# Interface mutations in a minibinder against a cyclophilin TM1367-like protein

The target was a cyclophilin TM1367-like domain-containing protein. Its site combined aromatic and acidic side chains on β-strands with neighbouring loops and a short helical segment. Nothing was measured: all structures and effects on binding were computed.

Target sequence: MVETKILIDFEDIGIVECTLSDENNPRTYAAVLSRIPFESRANTWGAEIYFDTPITASIENSKKKVNIGDVAYWPPGKALCLFFGPTLASKGSEPVAASPVNVIGKVTKNIDVLSKVKDGTRLMVRFT

Starting 64-residue binder: MIEELIELAENLSKEYGLSDEDFYDIMIEVLKQVRNQKGLKGKSLMYWAYSKFYDLVEEWKASQ

Predicted structure:
Amino acid sequence: MVETKILIDFEDIGIVECTLSDENNPRTYAAVLSRIPFESRANTWGAEIYFDTPITASIENSKKKVNIGDVAYWPPGKALCLFFGPTLASKGSEPVAASPVNVIGKVTKNIDVLSKVKDGTRLMVRFT
Amino acid sequence: MIEELIELAENLSKEYGLSDEDFYDIMIEVLKQVRNQKGLKGKSLMYWAYSKFYDLVEEWKASQ
């Protein structure tokens, strides 16, 4: 298992740290790392932040029900997703993606920042 | 918005091998649910609609 730390800097709000790994979705992990750093704009979807990326990756070992703190890639929208609670697809308290996502890591520091992020917030994804 | 939903749904339909009739039946049901959805707009509504389309396609697959 290989791990890489990244930062997602939400302009004027805060910085979260994520630890990504190749454990579950190694092809997606590599694809994501190959395009860092990049800028984007946040979108909210219940207790999920997602944003467009320059990354291309296919469905790999995907799942729809995910865990709080998961960092995942959503191929249909070429988006990275950060889950921190129930989404608009959830029926209970667990986070649920719109369709299966490739989980590649976890938010490991400052997850509380995500609840402050608004639609259109500028962000930068970068290495530490 | 509607064009992005249709594109996502068509891609999924092709992947799953839906007939045109099944695609339209599922999409009509999704659009009925969208009309009844309170408080969602824009991209959030589109992704919610896509999530419902995905669920119905999975239900269709389970019935094959």

The binder initially engaged mainly through helix 3. Its Tyr47 lay against target Trp45, Tyr50 and Trp74, while its Lys43 and Asp55 formed salt bridges with target Asp52 and Lys64, respectively. Each step mutated the best binder so far, the working design, and was compared with it.

## Step 1: p.Ser44Val

The binding prediction for p.Ser44Val was a large loss. In helix 3, binder Ser44 had hydrogen-bonded to the backbone of target Thr44. Valine kept the main-chain bond to target Trp45 and touched target Trp45 and Leu88, but lost the Thr44 bond. A small polar residue probably fitted better, and serine was retained.

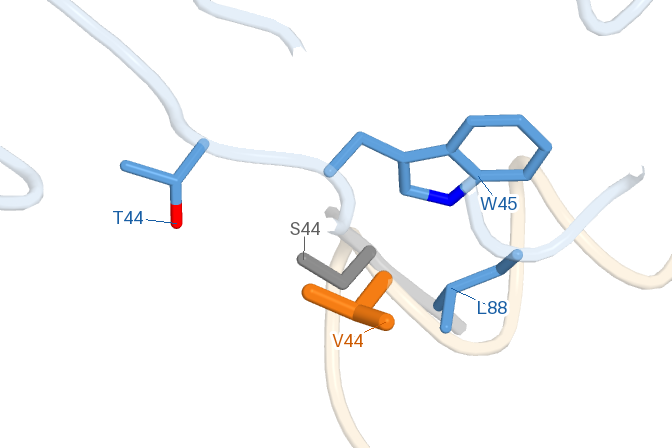
p.Ser44Val beside target Thr44, Trp45 and Leu88, with the old side chain gray, the new one orange and target residues blue. In every panel, a dashed line is a polar contact in that particular model; the text follows the consensus of the predictions, so the two can differ.

## Step 2: p.Tyr47Phe/p.Tyr54Phe

Under p.Tyr47Phe/p.Tyr54Phe, predicted affinity went down. Both helix 3 rings kept their target partners: Trp45, Tyr50 and Trp74 for position 47, and Lys64, Ser99 and Pro100 for position 54. One or both hydroxyls may have mattered, although the contacts did not show how. Neither mutation was kept.

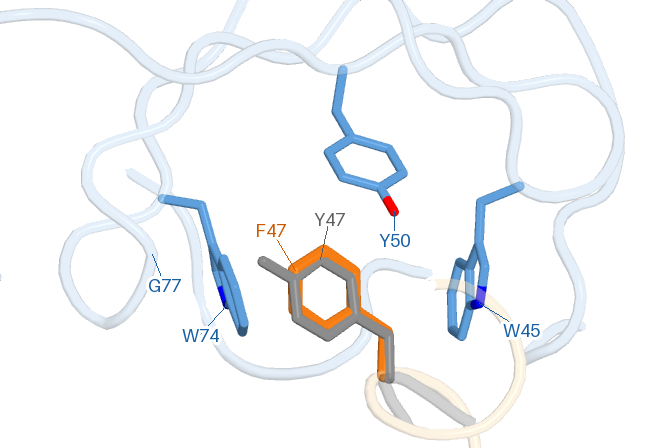
p.Tyr47Phe with target Trp45, Tyr50, Trp74 and Gly77.

## Step 3: p.Tyr50His

Much weaker binding was computed for p.Tyr50His. The helix 3 histidine preserved tyrosine's contact with target Trp74, reached target Pro76 and hydrogen-bonded to target Ser99. Despite further new bonds elsewhere, binder Ser44 lost its bond to target Thr44, and binder Trp48 left target Leu88. The smaller, more polar ring may have seated the helix less well, and it was discarded.

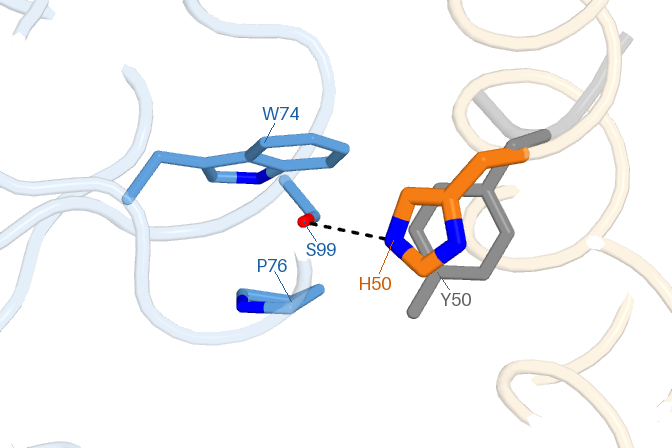
p.Tyr50His with target Trp74, Pro76 and Ser99.

## Step 4: p.Ser44Glu/p.Tyr54Arg

In the model, p.Ser44Glu/p.Tyr54Arg appeared highly detrimental to binding. Charged side chains replaced a small hydrogen-bonding residue and an aromatic ring. The variant could not be placed reliably on the target, so its contacts were unknown, and the pair was dropped.

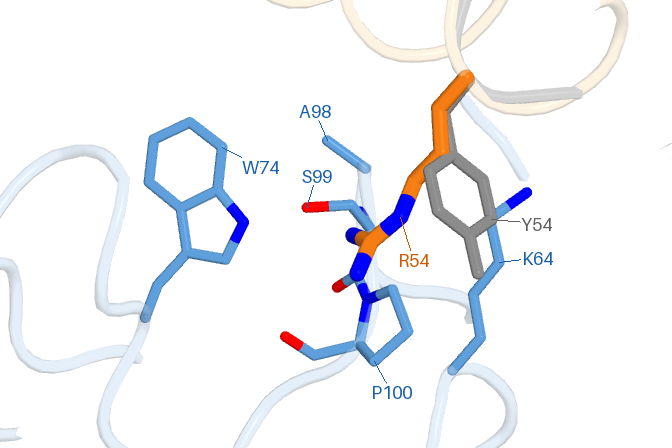
p.Tyr54Arg, laid onto the earlier design's pose, near target Lys64, Trp74, Ser99 and Pro100.

## Step 5: p.Tyr54Met

The p.Tyr54Met variant was predicted to bind far worse. No dependable binding geometry emerged. Flexible methionine presumably could not replace the flat ring that had rested on target Lys64, Ser99 and Pro100. Tyrosine stayed.

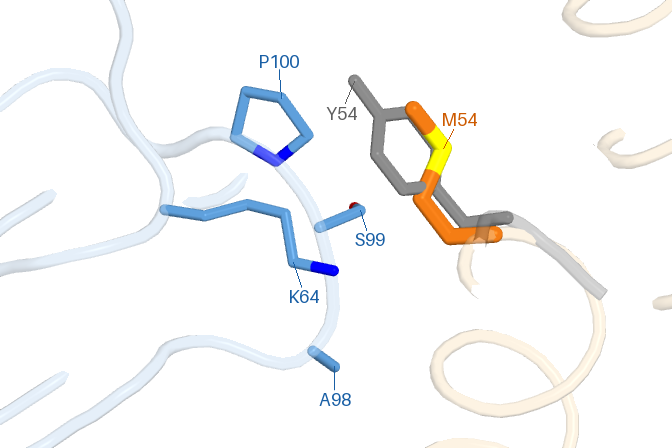
p.Tyr54Met with target Lys64, Ala98, Ser99 and Pro100.

## Step 6: p.Leu8His/p.Ser51Ala

The computed result for p.Leu8His/p.Ser51Ala was a large loss of binding. In helix 1, His8 added target Pro75 to leucine's contact with target Pro76. In helix 3, Ala51 added target Trp45 to serine's contact with target Ala98. Helix 1 gained other contacts, but binder Trp48 lost target Leu88, suggesting an unfavorable shift. Neither mutation could be singled out, and both were discarded.

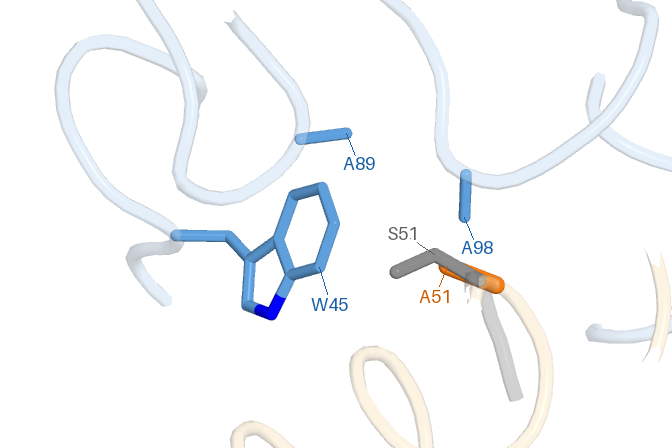
p.Ser51Ala with target Trp45, Ala89 and Ala98.

## Step 7: p.Tyr47Phe/p.Tyr54Asn

Under p.Tyr47Phe/p.Tyr54Asn, modelled affinity fell sharply. Binder Phe47 kept its aromatic neighbours, whereas Asn54 retained target Ser99 but lost target Lys64 and Pro100. Only position 54 differed from step 2, so the deeper loss pointed to the missing ring. The starting binder remained the working design.

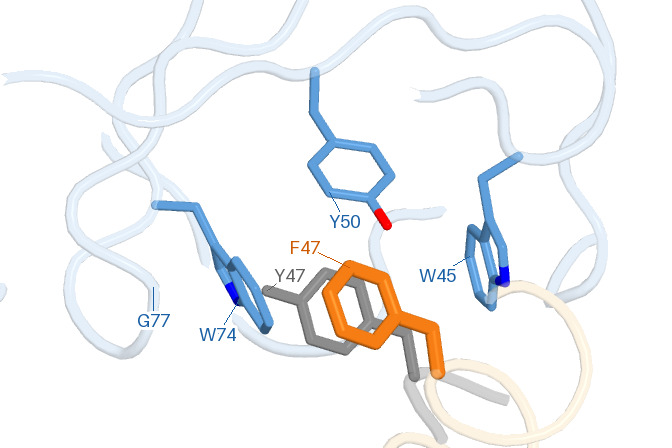
p.Tyr47Phe beside target Trp45, Tyr50, Trp74 and Gly77.

## Step 8: p.Tyr47Lys/p.Ser51Trp

Tighter binding was computed for p.Tyr47Lys/p.Ser51Trp. Binder Lys47 preserved the packing against target Trp45, Tyr50 and Trp74, reached target Ala98 and formed a salt bridge with target Glu48. Lysine's hydrocarbon stem and charged tip plausibly suited an aromatic patch containing a carboxylate.

Where binder Ser51 had met only target Ala98, the broad indole of Trp51 also covered target Trp45, Leu88 and Ala89, probably burying more nonpolar surface. The two contributions were not separated, and both mutations entered the working design.

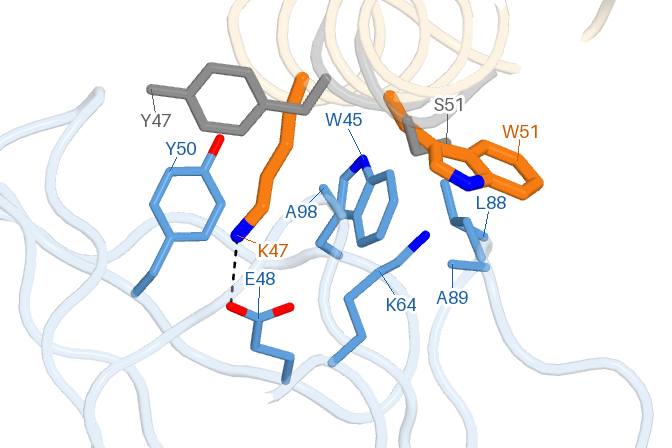
p.Tyr47Lys/p.Ser51Trp with target Trp45, Glu48, Tyr50, Leu88, Ala89 and Ala98.

## Step 9: p.Lys43Arg

In the prediction, p.Lys43Arg appeared beneficial to binding. Early in helix 3, arginine kept the salt bridge to target Asp52 but lost the packing on target Asn43 and main-chain bond to target Tyr50 that lysine had acquired in step 8. The contacts alone did not explain the gain, though guanidinium may have paired better with the carboxylate. The mutation was carried forward.

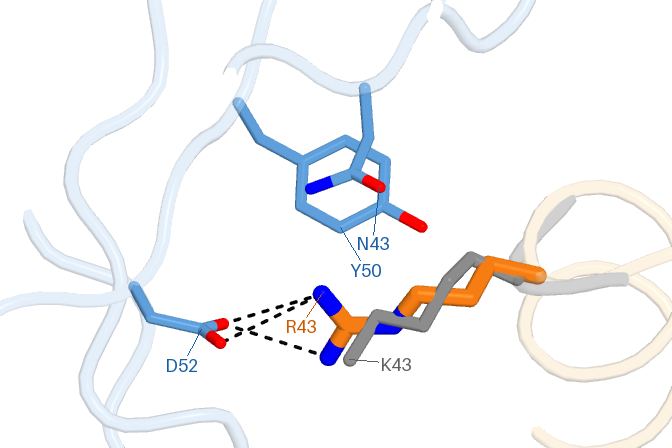
p.Lys43Arg with target Asn43, Tyr50 and Asp52.

## Step 10: p.Ala9Met/p.Val57Ala

For the p.Ala9Met/p.Val57Ala variant, the modelled interface bound worse. Neither position, in helices 1 and 3 respectively, consistently touched the target before or after. The size changes may have disturbed the binder's own packing, and they were not kept.

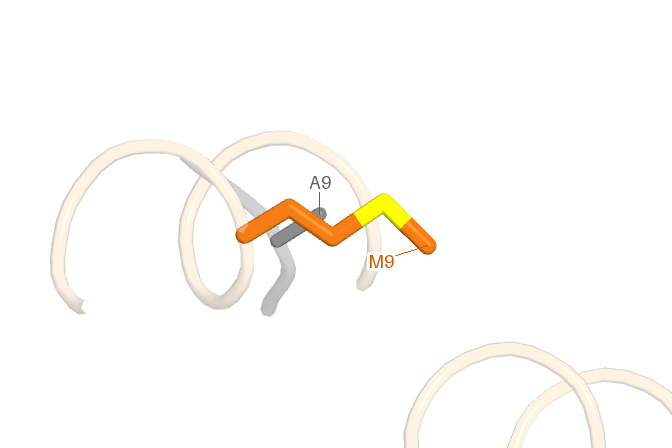
p.Ala9Met, with no target residue close enough to draw.

## Step 11: p.Glu7Arg/p.Ser44Gln

The binding prediction for p.Glu7Arg/p.Ser44Gln was a loss. Binder Gln44 kept serine's main-chain bond to target Trp45, packed against that residue and hydrogen-bonded to target Thr44. Position 7 in helix 1 made no lasting target contact with either charge. Extra bulk at position 44 or the charge reversal could have outweighed the new contacts, and both were dropped.

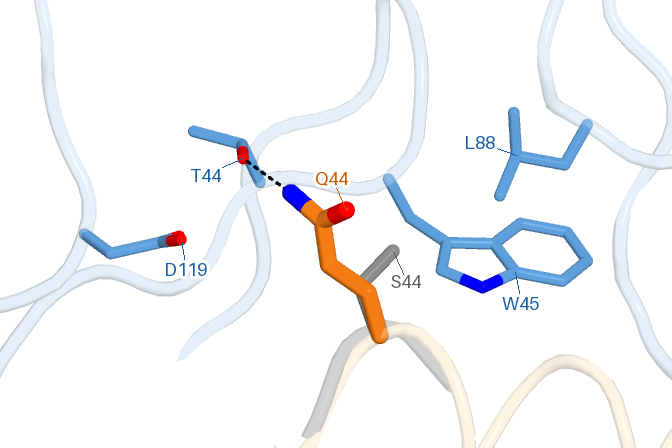
p.Ser44Gln with target Thr44, Trp45, Leu88 and Asp119.

## Step 12: p.Ser63Ala

Under p.Ser63Ala, expected affinity held roughly steady. Near the end of helix 3, neither side chain maintained contact with the target. The working design was unchanged.

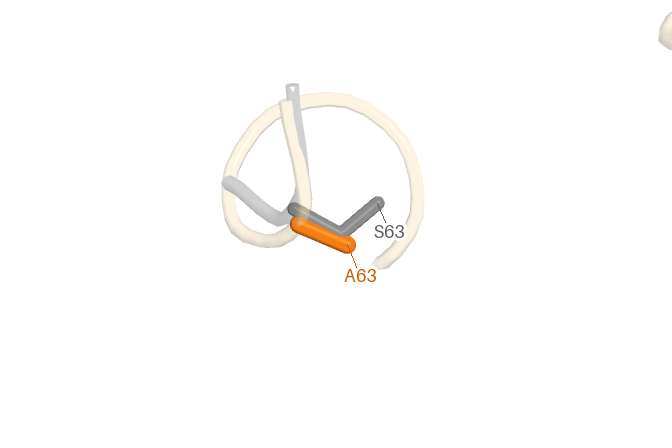
p.Ser63Ala, with no target residue near enough to show.

## Step 13: p.Leu8Asn/p.Tyr50Phe

Weaker binding was computed for p.Leu8Asn/p.Tyr50Phe. Binder Asn8 stayed against target Pro76 and added a hydrogen bond to its backbone, while binder Phe50 retained target Trp74 and Pro76. The contacts left the decline unexplained; losing leucine's nonpolar bulk or tyrosine's hydroxyl may have contributed. The pair was discarded.

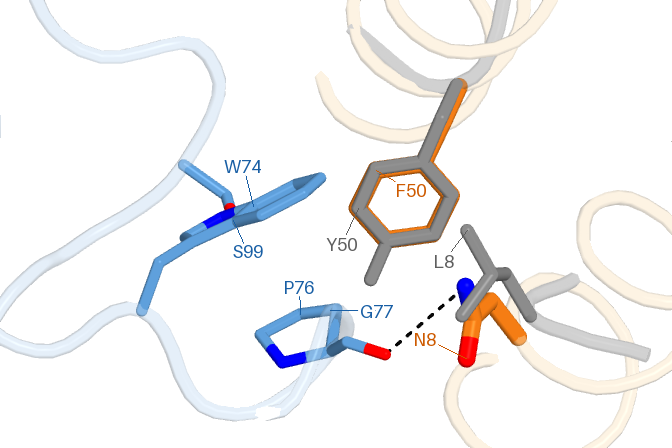
p.Leu8Asn/p.Tyr50Phe with target Trp74, Pro76, Gly77 and Ser99.

## Step 14: p.Trp48Tyr/p.Ser63Ala

As modelled, p.Trp48Tyr/p.Ser63Ala appeared detrimental to binding. In helix 3, binder Trp48 had rested on target Leu88, whereas the smaller tyrosine only grazed target Trp45 and Leu88. New hydrogen bonds from binder Arg43 and Ser44 did not compensate. Because p.Ser63Ala alone had been about neutral, the lost indole was the likely cause. Neither mutation was kept.

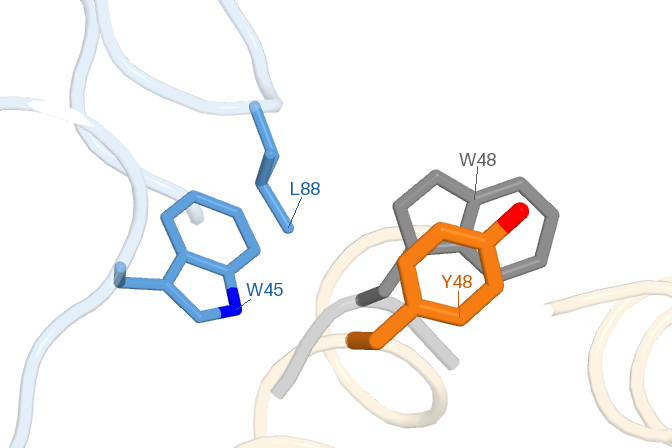
p.Trp48Tyr with target Trp45 and Leu88.

## Step 15: p.Tyr50Gly

The p.Tyr50Gly variant was predicted to bind far worse. Removing the ring ended its packing against target Trp74 and Pro76, and binder Asp55 lost its salt bridge to target Lys64. Glycine may also have loosened helix 3. Tyrosine was retained.

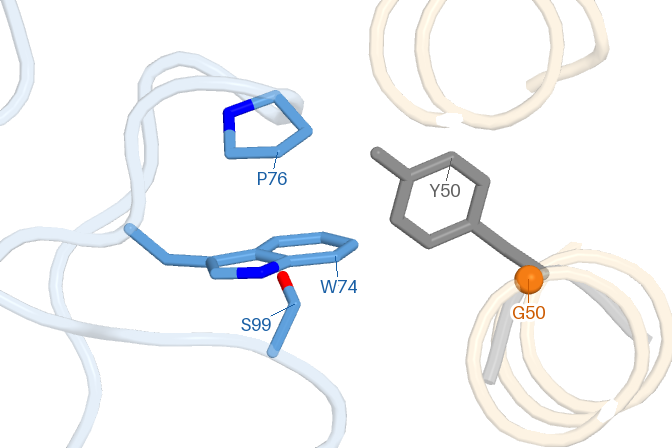
p.Tyr50Gly with target Trp74, Pro76 and Ser99.

## Step 16: p.Leu8Met

The binding prediction for p.Leu8Met was essentially no change. Methionine lay against target Pro76 as leucine had, suggesting that a similar nonpolar chain sufficed. Binder Glu4 also came near the like-charged target Asp52, without an evident net cost. Leucine stayed.

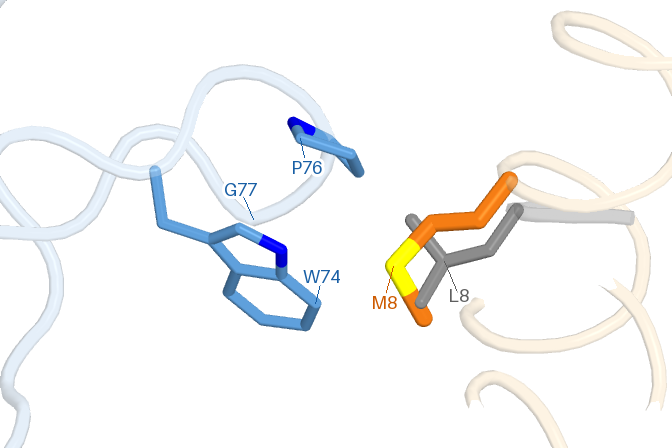
p.Leu8Met with target Trp74, Pro76 and Gly77.

## Step 17: p.Lys47Pro

Under p.Lys47Pro, predicted affinity dropped steeply. Proline still touched target Trp45 and Tyr50 but lost target Trp74, Ala98 and the Glu48 salt bridge. Lacking a backbone amide hydrogen, it may also have distorted helix 3. It was not adopted.

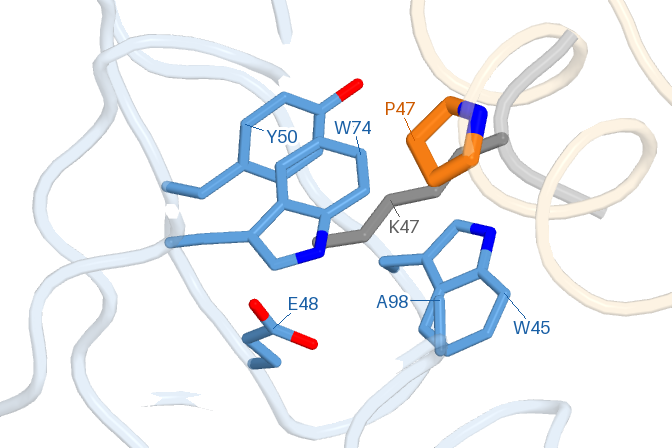
p.Lys47Pro with target Trp45, Glu48, Tyr50, Trp74 and Ala98.

## Final design: p.Lys43Arg/p.Tyr47Lys/p.Ser51Trp

The best design combined steps 8 and 9. Its interface was modelled with confidence, and its predicted binding far exceeded that of the start.

Final sequence: MIEELIELAENLSKEYGLSDEDFYDIMIEVLKQVRNQKGLKGRSLMKWAYWKFYDLVEEWKASQ

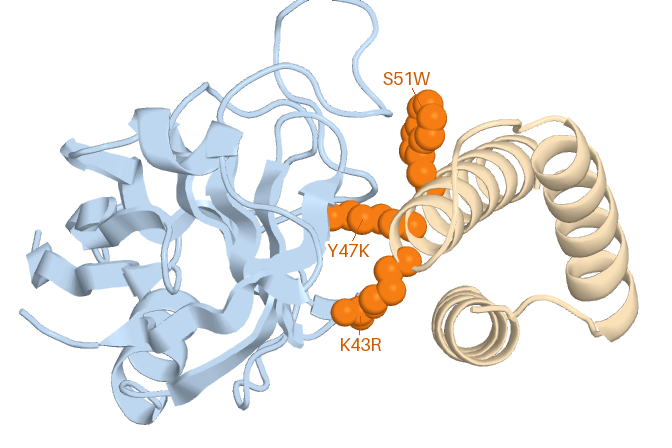
The final complex, with the target pale blue, the binder pale orange and the p.Lys43Arg/p.Tyr47Lys/p.Ser51Trp side chains as orange spheres.

The predictions favored a helix presenting large aromatic side chains alongside cations matched to the target's acids. Binder Arg43 paired with target Asp52, and binder Lys47 crossed the aromatic patch to target Glu48. Binder Trp51, tested only together with that lysine, covered target Trp45 and the adjacent loops. The binder also fared best with Trp48 against target Leu88, Tyr50 against target Trp74 and Pro76, and Tyr54 against target Ser99 and Pro100. Small, polar serine suited binder position 44, while leucine or methionine served at position 8.

The predictions argued against shrinking or removing the binder's rings at positions 48, 50 and 54, enlarging position 44, or placing glycine or proline on the binding face of helix 3. Added contacts alone did not reliably improve predicted binding.